How can a nanobody grip a mostly helical surface that mixes greasy leucines and phenylalanines with charged lysines? It has to shield the former from water without leaving the latter short of polar partners. The target here is an HTH arsR-type domain-containing protein from Rickettsiaceae bacterium 4572_127. All structures and binding outcomes below are computed, not measured.

Target sequence: MKATTISVFKALGHKRRVQILKKISFRHQKKEKATLVFLSNELGIPRESTRFHLEELIKAKLIKKEKRKGGYVYISFERHLILDAKIALGEFLQ

Starting nanobody: DVQLVESGGGLVQPGGSLRLSCAASGDADSAVLMGWYRQAPGKQRELVATILLDVPTDYADSVKGRFTISRDNAKNTVYLQMNSLRPEDTAVYYCNAVRVSGGGGLYAYWGQGTLVTVSS

Here is the predicted structure of the unmutated complex.
């Protein structure tokens, strides 16, 4: 298993990070911004905890942050990393 | 733990349609991969369709164009829409989920299955 795939699974080992990823993906499909404040409010957890989870997702390269007018926005993950994760999960289930 | 309950199976004529549902409960928000597998009598279990997070990722060649996997984000429910059913689709259909633990370990969960019979 690739080292990048292991990092992806470690990042996905927390339900809050899975929830964040889904919410960022949904906002991106609607062409809307996913900010720290939005995500903190959606999850009902403090901004500092939300920031911690976002940084873990960034370390795994599942999301990126971009500076825009009014602060940072968070952008959905690379499709390539998700496909690699799918292959590893399929092998696990055999 | 993730608990999975399948429904929607039954007896249907060739050419008919069925929609299978898989309701996930427990730590279902932790499930990153969900899918449908099937097992006909005397055969090995085979993959039918998978969905990673909210993206369909695989279909067995034998069901492409006829079956569609989808996921309801609000209900933690995965569906398998089965159209143009054939006698060869007769099997017990199982829902599956994979959860990732905090240490990066993988845990697989299976439902009890729902029977689909396609016959005249």
């Amino acid at each position: 298993m690739k080292a990048t795939t292991i990092s992806v699974f470690k990042a996905l080992g927390h339900k809050r990070r899975v929830q964040i990823l889904k919410k960022i993906s949904f906002r991106h499909q609607k062409k809307e911004k996913a900010t720290l404040v939005f995500l903190s409010n959606e999850l009902g957890i403090p901004r500092e905890s939300t920031r911690f989870h976002l940084e873990e997702l960034i370390k795994a390269k599942l999301i990126k942050k971009e500076k825009r007018k009014g602060g940072y926005v968070y952008i959905s993950f690379e499709r390539h990393l998700i496909l690699d994760a799918k292959i590893a999960l399929g092998e696990f289930l055999q | 733990d993730v608990q999975l309950v399948e429904s929607g199976g039954g007896l249907v004529q060739p050419g008919g349609s069925l929609r299978l549902s898989c309701a996930a409960s427990g730590d279902a928000d932790s499930a990153v991969l969900m899918g449908w597998y099937r097992q006909a009598p005397g055969k090995q279990r085979e993959l039918v369709a998978t969905i990673l997070l909210d993206v369909p990722t695989d279909y067995a060649d034998s069901v492409k164009g006829r079956f569609t996997i989808s996921r309801d984000n609000a209900k933690n429910t995965v569906y398998l829409q089965m159209n143009s059913l054939r006698p060869e689709d007769t099997a017990v259909y199982y829902c599956n989920a994979v959860r990732v633990s905090g240490g990066g370990g993988l845990y697989a969960y299976w439902g009890q299955g729902t029977l689909v019979t396609v016959s005249s």

Numbering runs sequentially along each chain rather than following an antibody scheme. Each variant makes swaps in the binder and is compared with the best design so far, which it replaces only where stated.

## Variant 1: position 106

Suppose L106E is present. Does the nanobody become a poorer binder?

Prediction: Yes, a poorer one. Leu106 in CDR3 lies against target Phe9, Leu89 and Phe92. With glutamate, no reliable bound arrangement emerges, so the explanation is tentative: a carboxylate probably gives up too much hydration in this oily patch.

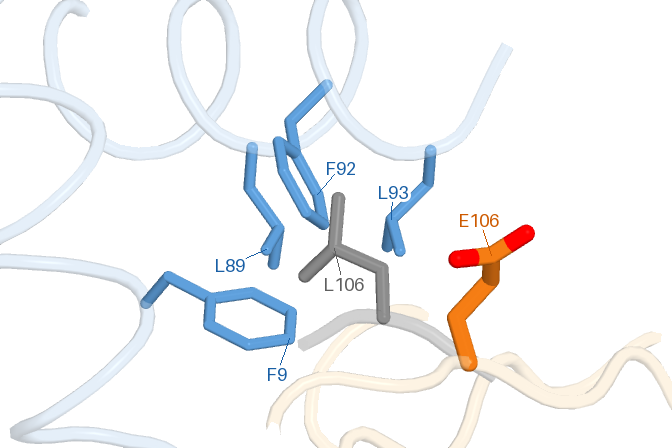
L106E near target Phe9, Leu89 and Phe92, with the old side chain gray, the new one orange and target residues blue. In every panel, a dashed line is a polar contact in that particular model; the discussion ignores those that don't recur across predictions.

## Variant 2: position 53

Is L53F worth making?

Prediction: Probably not; binding falls. Leu53 in CDR2 rests against target Leu21 and Lys22. The variant cannot be placed with confidence, but a rigid ring may be too bulky here.

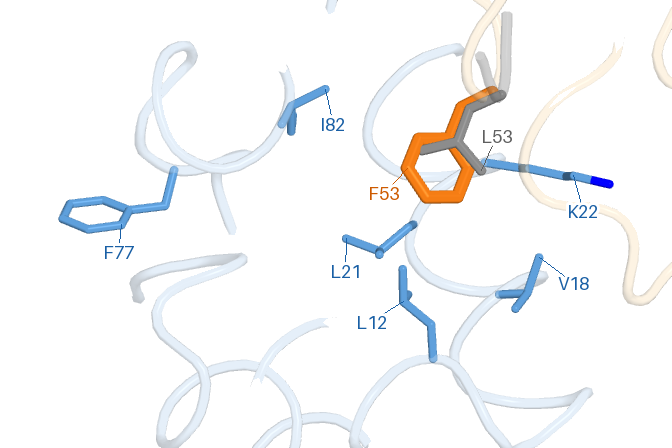
L53F near target Leu21, Lys22 and Phe77.

## Variant 3: positions 33, 56 and 106

Does L33N/P56F/L106P make the binder less effective?

Prediction: No, far more effective, and this becomes the best design so far. Pro56 in CDR2 has no lasting contact, whereas Phe56 reaches target Ser25 and Ile82, plausibly burying more surface. Asn33 in CDR1 only grazes target Leu89, and Pro106 keeps target Phe9 and Phe92 but loses Leu89. This comparison cannot divide the credit.

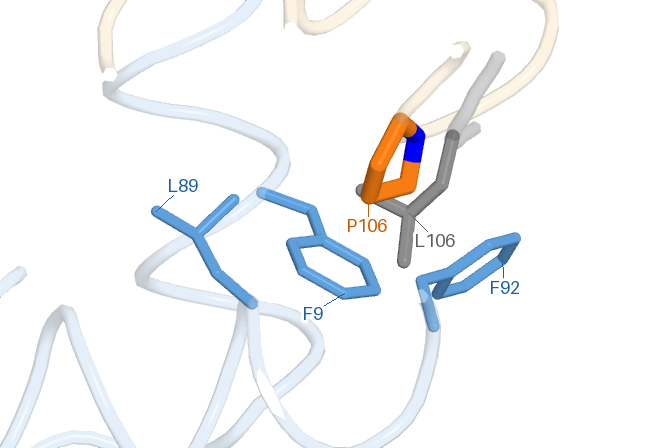
L106P near target Phe9, Leu89 and Phe92.

## Variant 4: positions 31 and 105

Before A31V/G105R is ordered, does it hurt binding?

Prediction: No, it helps, and both swaps are carried forward. Binder residue 31 hydrogen-bonds to target Lys22 through its backbone either way, and neither Gly105 nor Arg105 holds a steady contact. Elsewhere, binder Val98 regains target Phe92 while two polar links disappear. The contacts do not explain the gain.

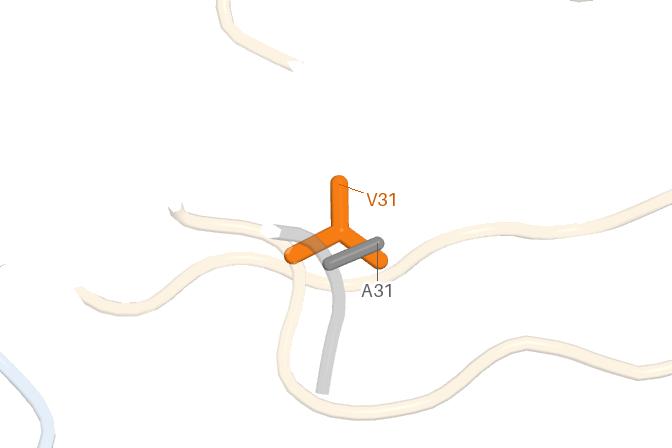
A31V, with no target residue close enough to be drawn.

## Variant 5: positions 56 and 108

Suppose F56E/A108K is present. Is the result a poorer binder?

Prediction: Yes, a poorer one. Glu56 trades the ring's contacts with target Ser25 and Ile82 for a salt bridge to Arg79 and contact with Lys86. Lys108 in CDR3 keeps target Phe92 and adds Leu93. Both swaps bring charge near nonpolar surface, which may cost more than the bridge repays.

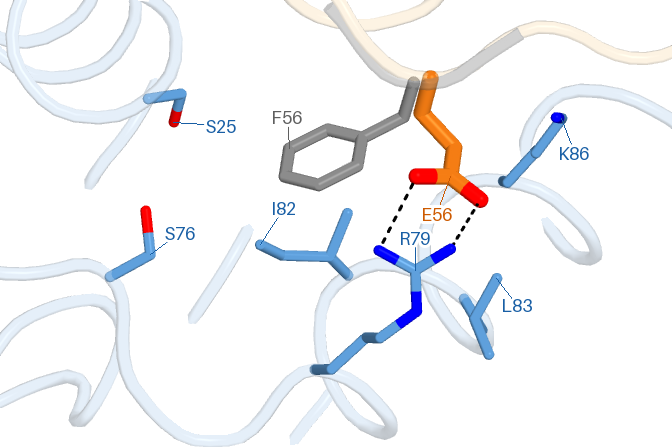
F56E near target Ser25, Arg79, Ile82 and Lys86.

## Variant 6: positions 54, 96 and 108

Is D54E/N96V/A108F worthwhile?

Prediction: Probably not; binding drops. Glu54 preserves the salt bridge to target Lys22, and Phe108 meets target Phe92 as alanine does. Val96 loses asparagine's contact with target Leu93. The added hydrophobic bulk finds no new partner, though no single swap can be blamed.

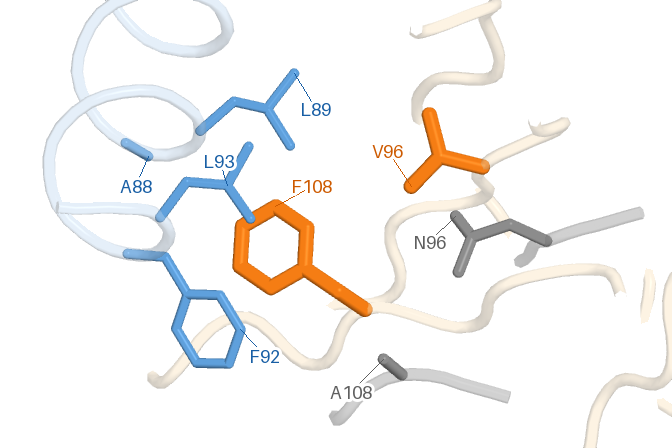
A108F and N96V near target Leu89, Phe92 and Leu93.

## Variant 7: positions 52, 58 and 104

Does L52V/D58Q/G104W render the binder less effective?

Prediction: Yes, less effective. Val52 still touches target Lys86, Gln58 gains a hydrogen bond to it, and Trp104 leans on target Phe9 and Lys10, which glycine only brushes. However, binder Asn96, Val98 and Ala108 lose contacts with target Phe92 or Leu93, suggesting that CDR3 sits less well.

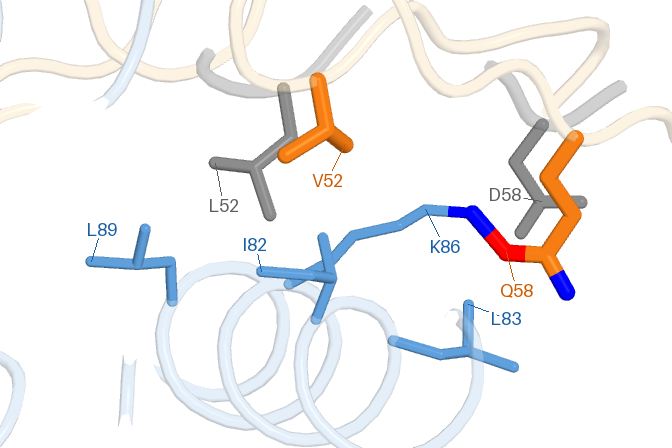
L52V and D58Q near target Ile82, Lys86 and Leu89.

## Variant 8: position 104

Would ordering G104N mean giving up some binding?

Prediction: Yes, binding suffers. Asn104 makes fuller contact with target Phe9 and Lys10, but CDR2 contacts also rearrange, including the loss of binder Val55 from target Ser25. The CDR3 loop may need glycine's backbone freedom more than extra contact.

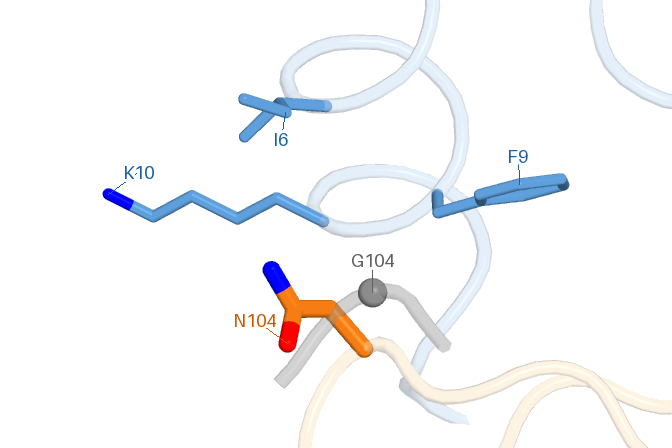
G104N near target Ile6, Phe9 and Lys10.

## Variant 9: position 107

Suppose Y107L is present. Does the binder get worse?

Prediction: No, it is about as good as before, and the swap is not kept. Tyrosine and leucine both merely skim target Phe92, so this CDR3 side chain seems peripheral.

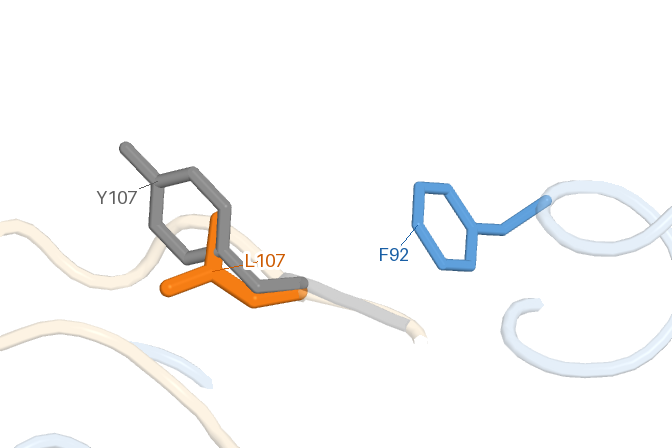
Y107L near target Phe92.

## Variant 10: positions 53 and 54

Is L53V/D54T worth trying?

Prediction: Probably not; binding falls sharply. The shorter Val53 still meets target Leu21 and Lys22, but neutral Thr54 gives up the salt bridge to Lys22. Binder Val31 also loses its hydrogen bond there. Either swap could be unsettling the cluster around this lysine.

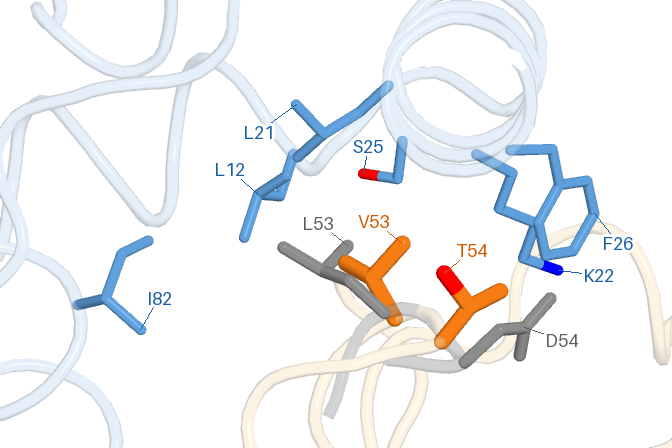
L53V and D54T near target Leu21, Lys22 and Ser25.

## Variant 11: positions 56, 58 and 103

Does F56W/D58P/G103V make the binder less effective?

Prediction: Yes, much less. Trp56 keeps target Ser25 and Ile82 and adds Glu78, Pro58 moves against target Lys86, and Val103 stays at the fringe of target Lys10. Binder Leu52 and Val55 each lose a contact. Bulk or backbone restriction may distort the loops, but the cause is unresolved.

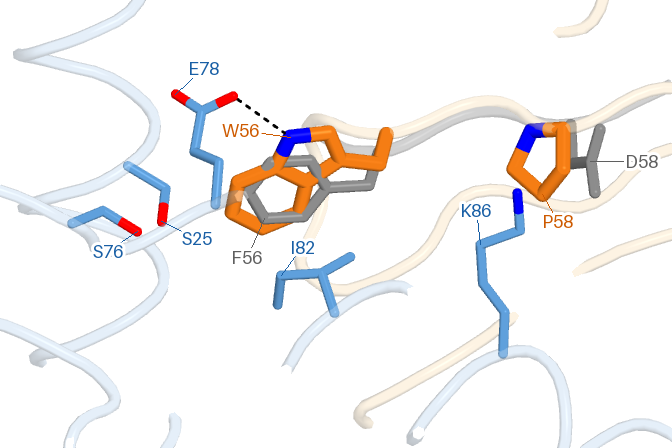
F56W and D58P near target Ser25, Glu78, Ile82 and Lys86.

## Variant 12: position 53

Before L53D goes on an order sheet, does it harm binding?

Prediction: Yes, severely. Asp53 forms a salt bridge with target Lys22 and touches Val18, but leaves Leu21. The binder shifts, and several CDR1 contacts break. An ion pair apparently cannot replace leucine's nonpolar fit.

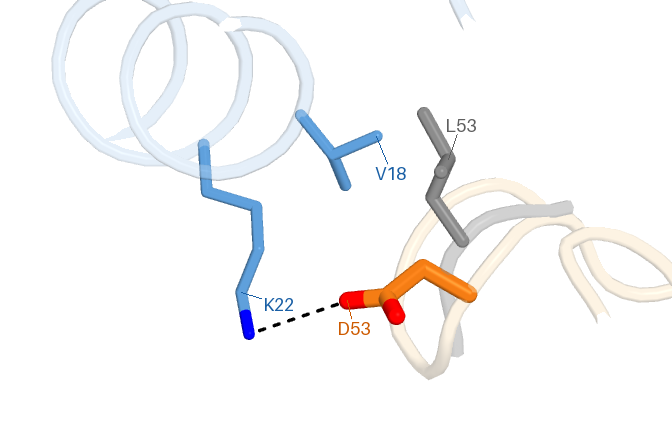
L53D near target Val18 and Lys22, with the old binder laid onto the new pose.

## Variant 13: positions 31, 33 and 56

Suppose V31A/N33L/F56P is present. Is this a poorer binder?

Prediction: Yes, a far poorer one. All three swaps restore starting residues. Ala31 keeps the backbone bond to target Lys22, and Leu33 touches target Lys86 as well as Leu89. Pro56 gains a backbone hydrogen bond to target Arg79 but abandons Ser25 and Ile82, a possible source of the loss.

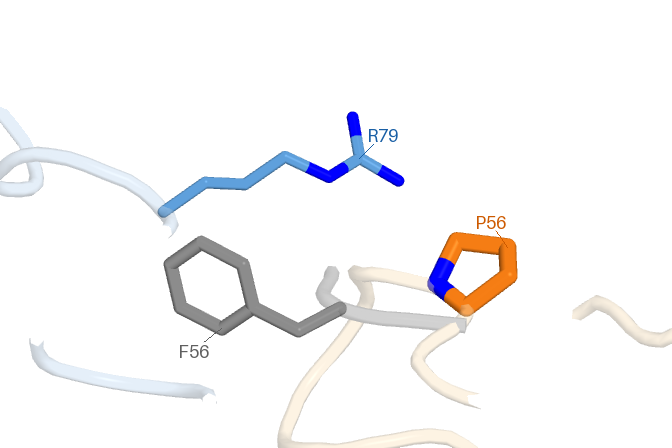
F56P near target Arg79, with the old binder laid onto the new pose.

## Variant 14: position 100

Is V100T worth it?

Prediction: Probably not; binding declines. Val100 in CDR3 nestles against target Phe9, Leu12 and Gly13. The similarly shaped threonine hydrogen-bonds to the Leu12 backbone but loses the other two contacts. This spot seems to favor a methyl over a hydroxyl.

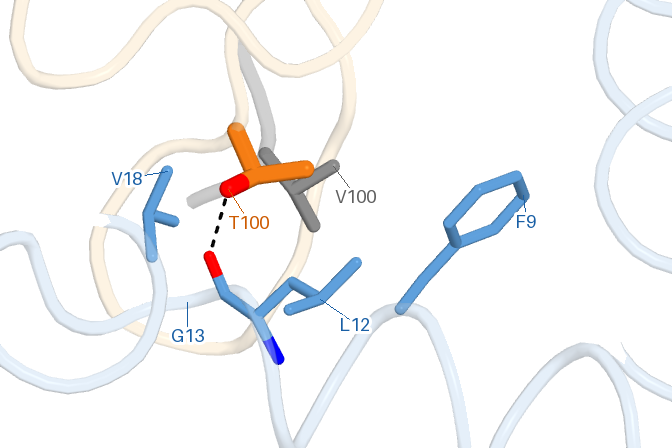
V100T near target Phe9, Leu12 and Gly13.

## Variant 15: positions 31, 33 and 56

Does V31A/N33L/F56I render the binder less effective?

Prediction: No, about equally effective, and it is not adopted. Ala31 and Leu33 keep their links to target Lys22 and Leu89. Ile56 only grazes target Ile82, while binder Asp27 and Asp58 gain salt bridges. This differs from variant 13 only at position 56, so proline is the liability there, perhaps because it constrains CDR2. An aromatic ring appears optional.

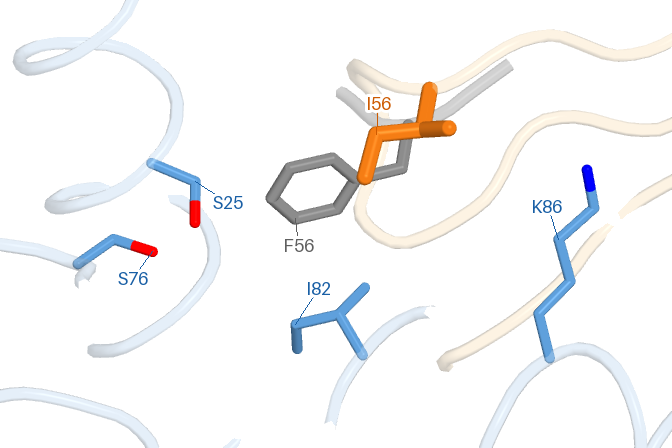
F56I near target Ser25, Ile82 and Lys86.

## Variant 16: positions 53 and 104

Would ordering L53I/G104L cost any binding?

Prediction: Yes, a great deal. Ile53 keeps target Leu21 but exchanges Lys22 for Phe77, and Leu104 settles against target Lys10. Altered branching at 53 and the loss of glycine at 104 could both contribute, since each position also fares poorly when changed alone.

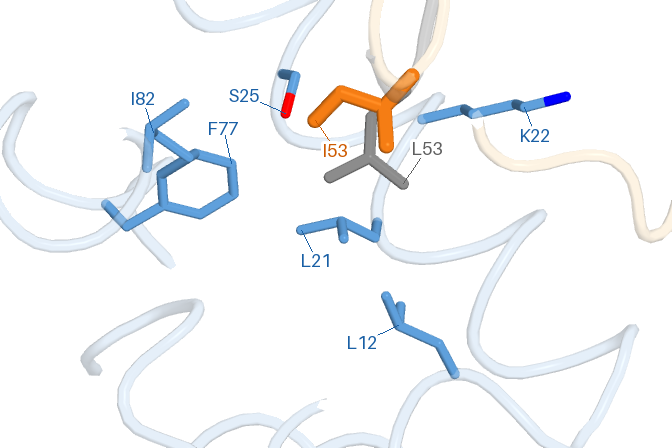
L53I near target Leu21, Lys22 and Phe77.

## Variant 17: position 106

Suppose P106L is present. Does the nanobody bind more poorly?

Prediction: No, better, and this becomes the best design so far. Pro106 by now contacts only target Phe92, while leucine spans Phe9 and Phe92, probably covering the aromatic patch more fully. This suggests that variant 3 succeeds despite its proline.

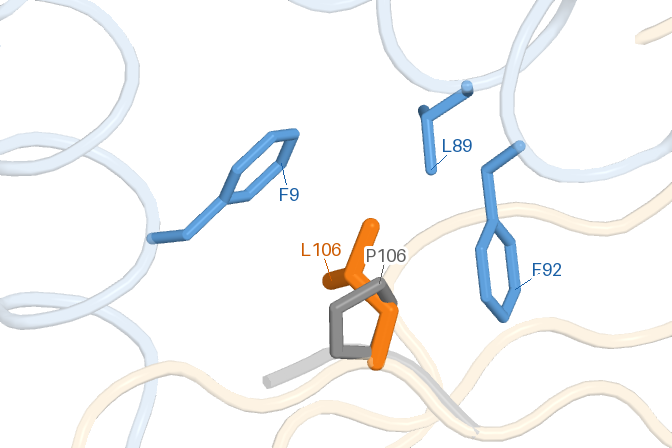
P106L near target Phe9, Leu89 and Phe92.

## Variant 18: positions 29, 54 and 101

Is D29W/D54E/S101I worth making?

Prediction: Probably not; binding drops steeply. Trp29 in CDR1 extends beyond target Lys15 to His14 and Val18 and adds a backbone bond to Lys22. Glu54 keeps its salt bridge, and Ile101 remains marginal to target Gly13. Yet binder Val32, Leu53 and Val55 lose target Leu12, Lys22 and Phe26, respectively, so new contacts may be displacing more useful ones.

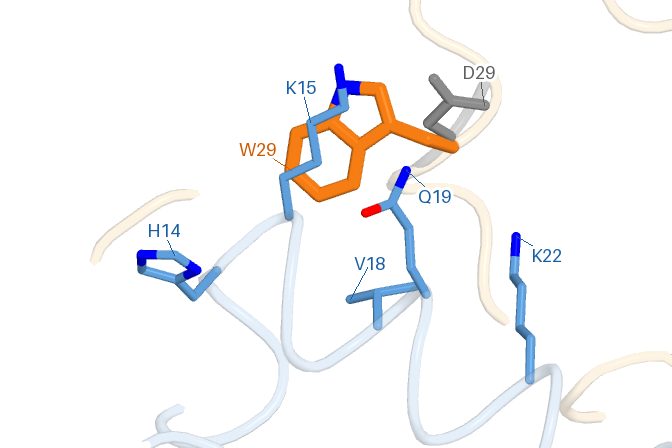
D29W near target His14, Lys15, Val18 and Lys22.

## What the target wants

The best design overall is variant 17, which carries A31V/L33N/P56F/G105R relative to the start. It is predicted to bind far better than the starting nanobody, with a confidently modelled interface.

Final nanobody: DVQLVESGGGLVQPGGSLRLSCAASGDADSVVNMGWYRQAPGKQRELVATILLDVFTDYADSVKGRFTISRDNAKNTVYLQMNSLRPEDTAVYYCNAVRVSGGGRLYAYWGQGTLVTVSS

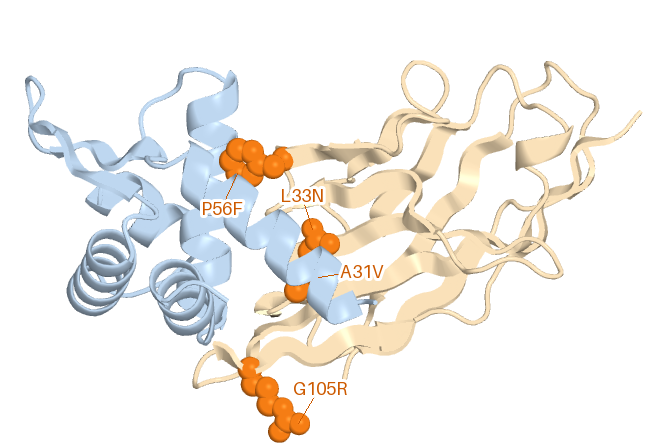
The final complex, with the target pale blue, the binder pale orange and side chains that differ from the start as orange spheres.

The predictions favor nonpolar CDR3 side chains over target Phe9, Leu12, Leu89, Phe92 and Leu93. Leu106 and Val100 have the most direct support, with binder Val98 and Ala108 completing the cover and Gly102 bonding to the backbone of target Gly13. Glycine is preferred at binder position 104.

In CDR2, the predictions favor Leu53 against target Leu21 and Lys22, and phenylalanine or possibly isoleucine at 56 near target Ile82. Binder Asp54 and the Val31 backbone give Lys22 its polar partners, although their separate worth is untested.

They disfavor charge at binder positions 53 and 106, a ring at 53, a hydroxyl at 100, and proline at 56 or 106. On this target, an added salt bridge or larger side chain is not predicted to pay when it disturbs the existing nonpolar fit.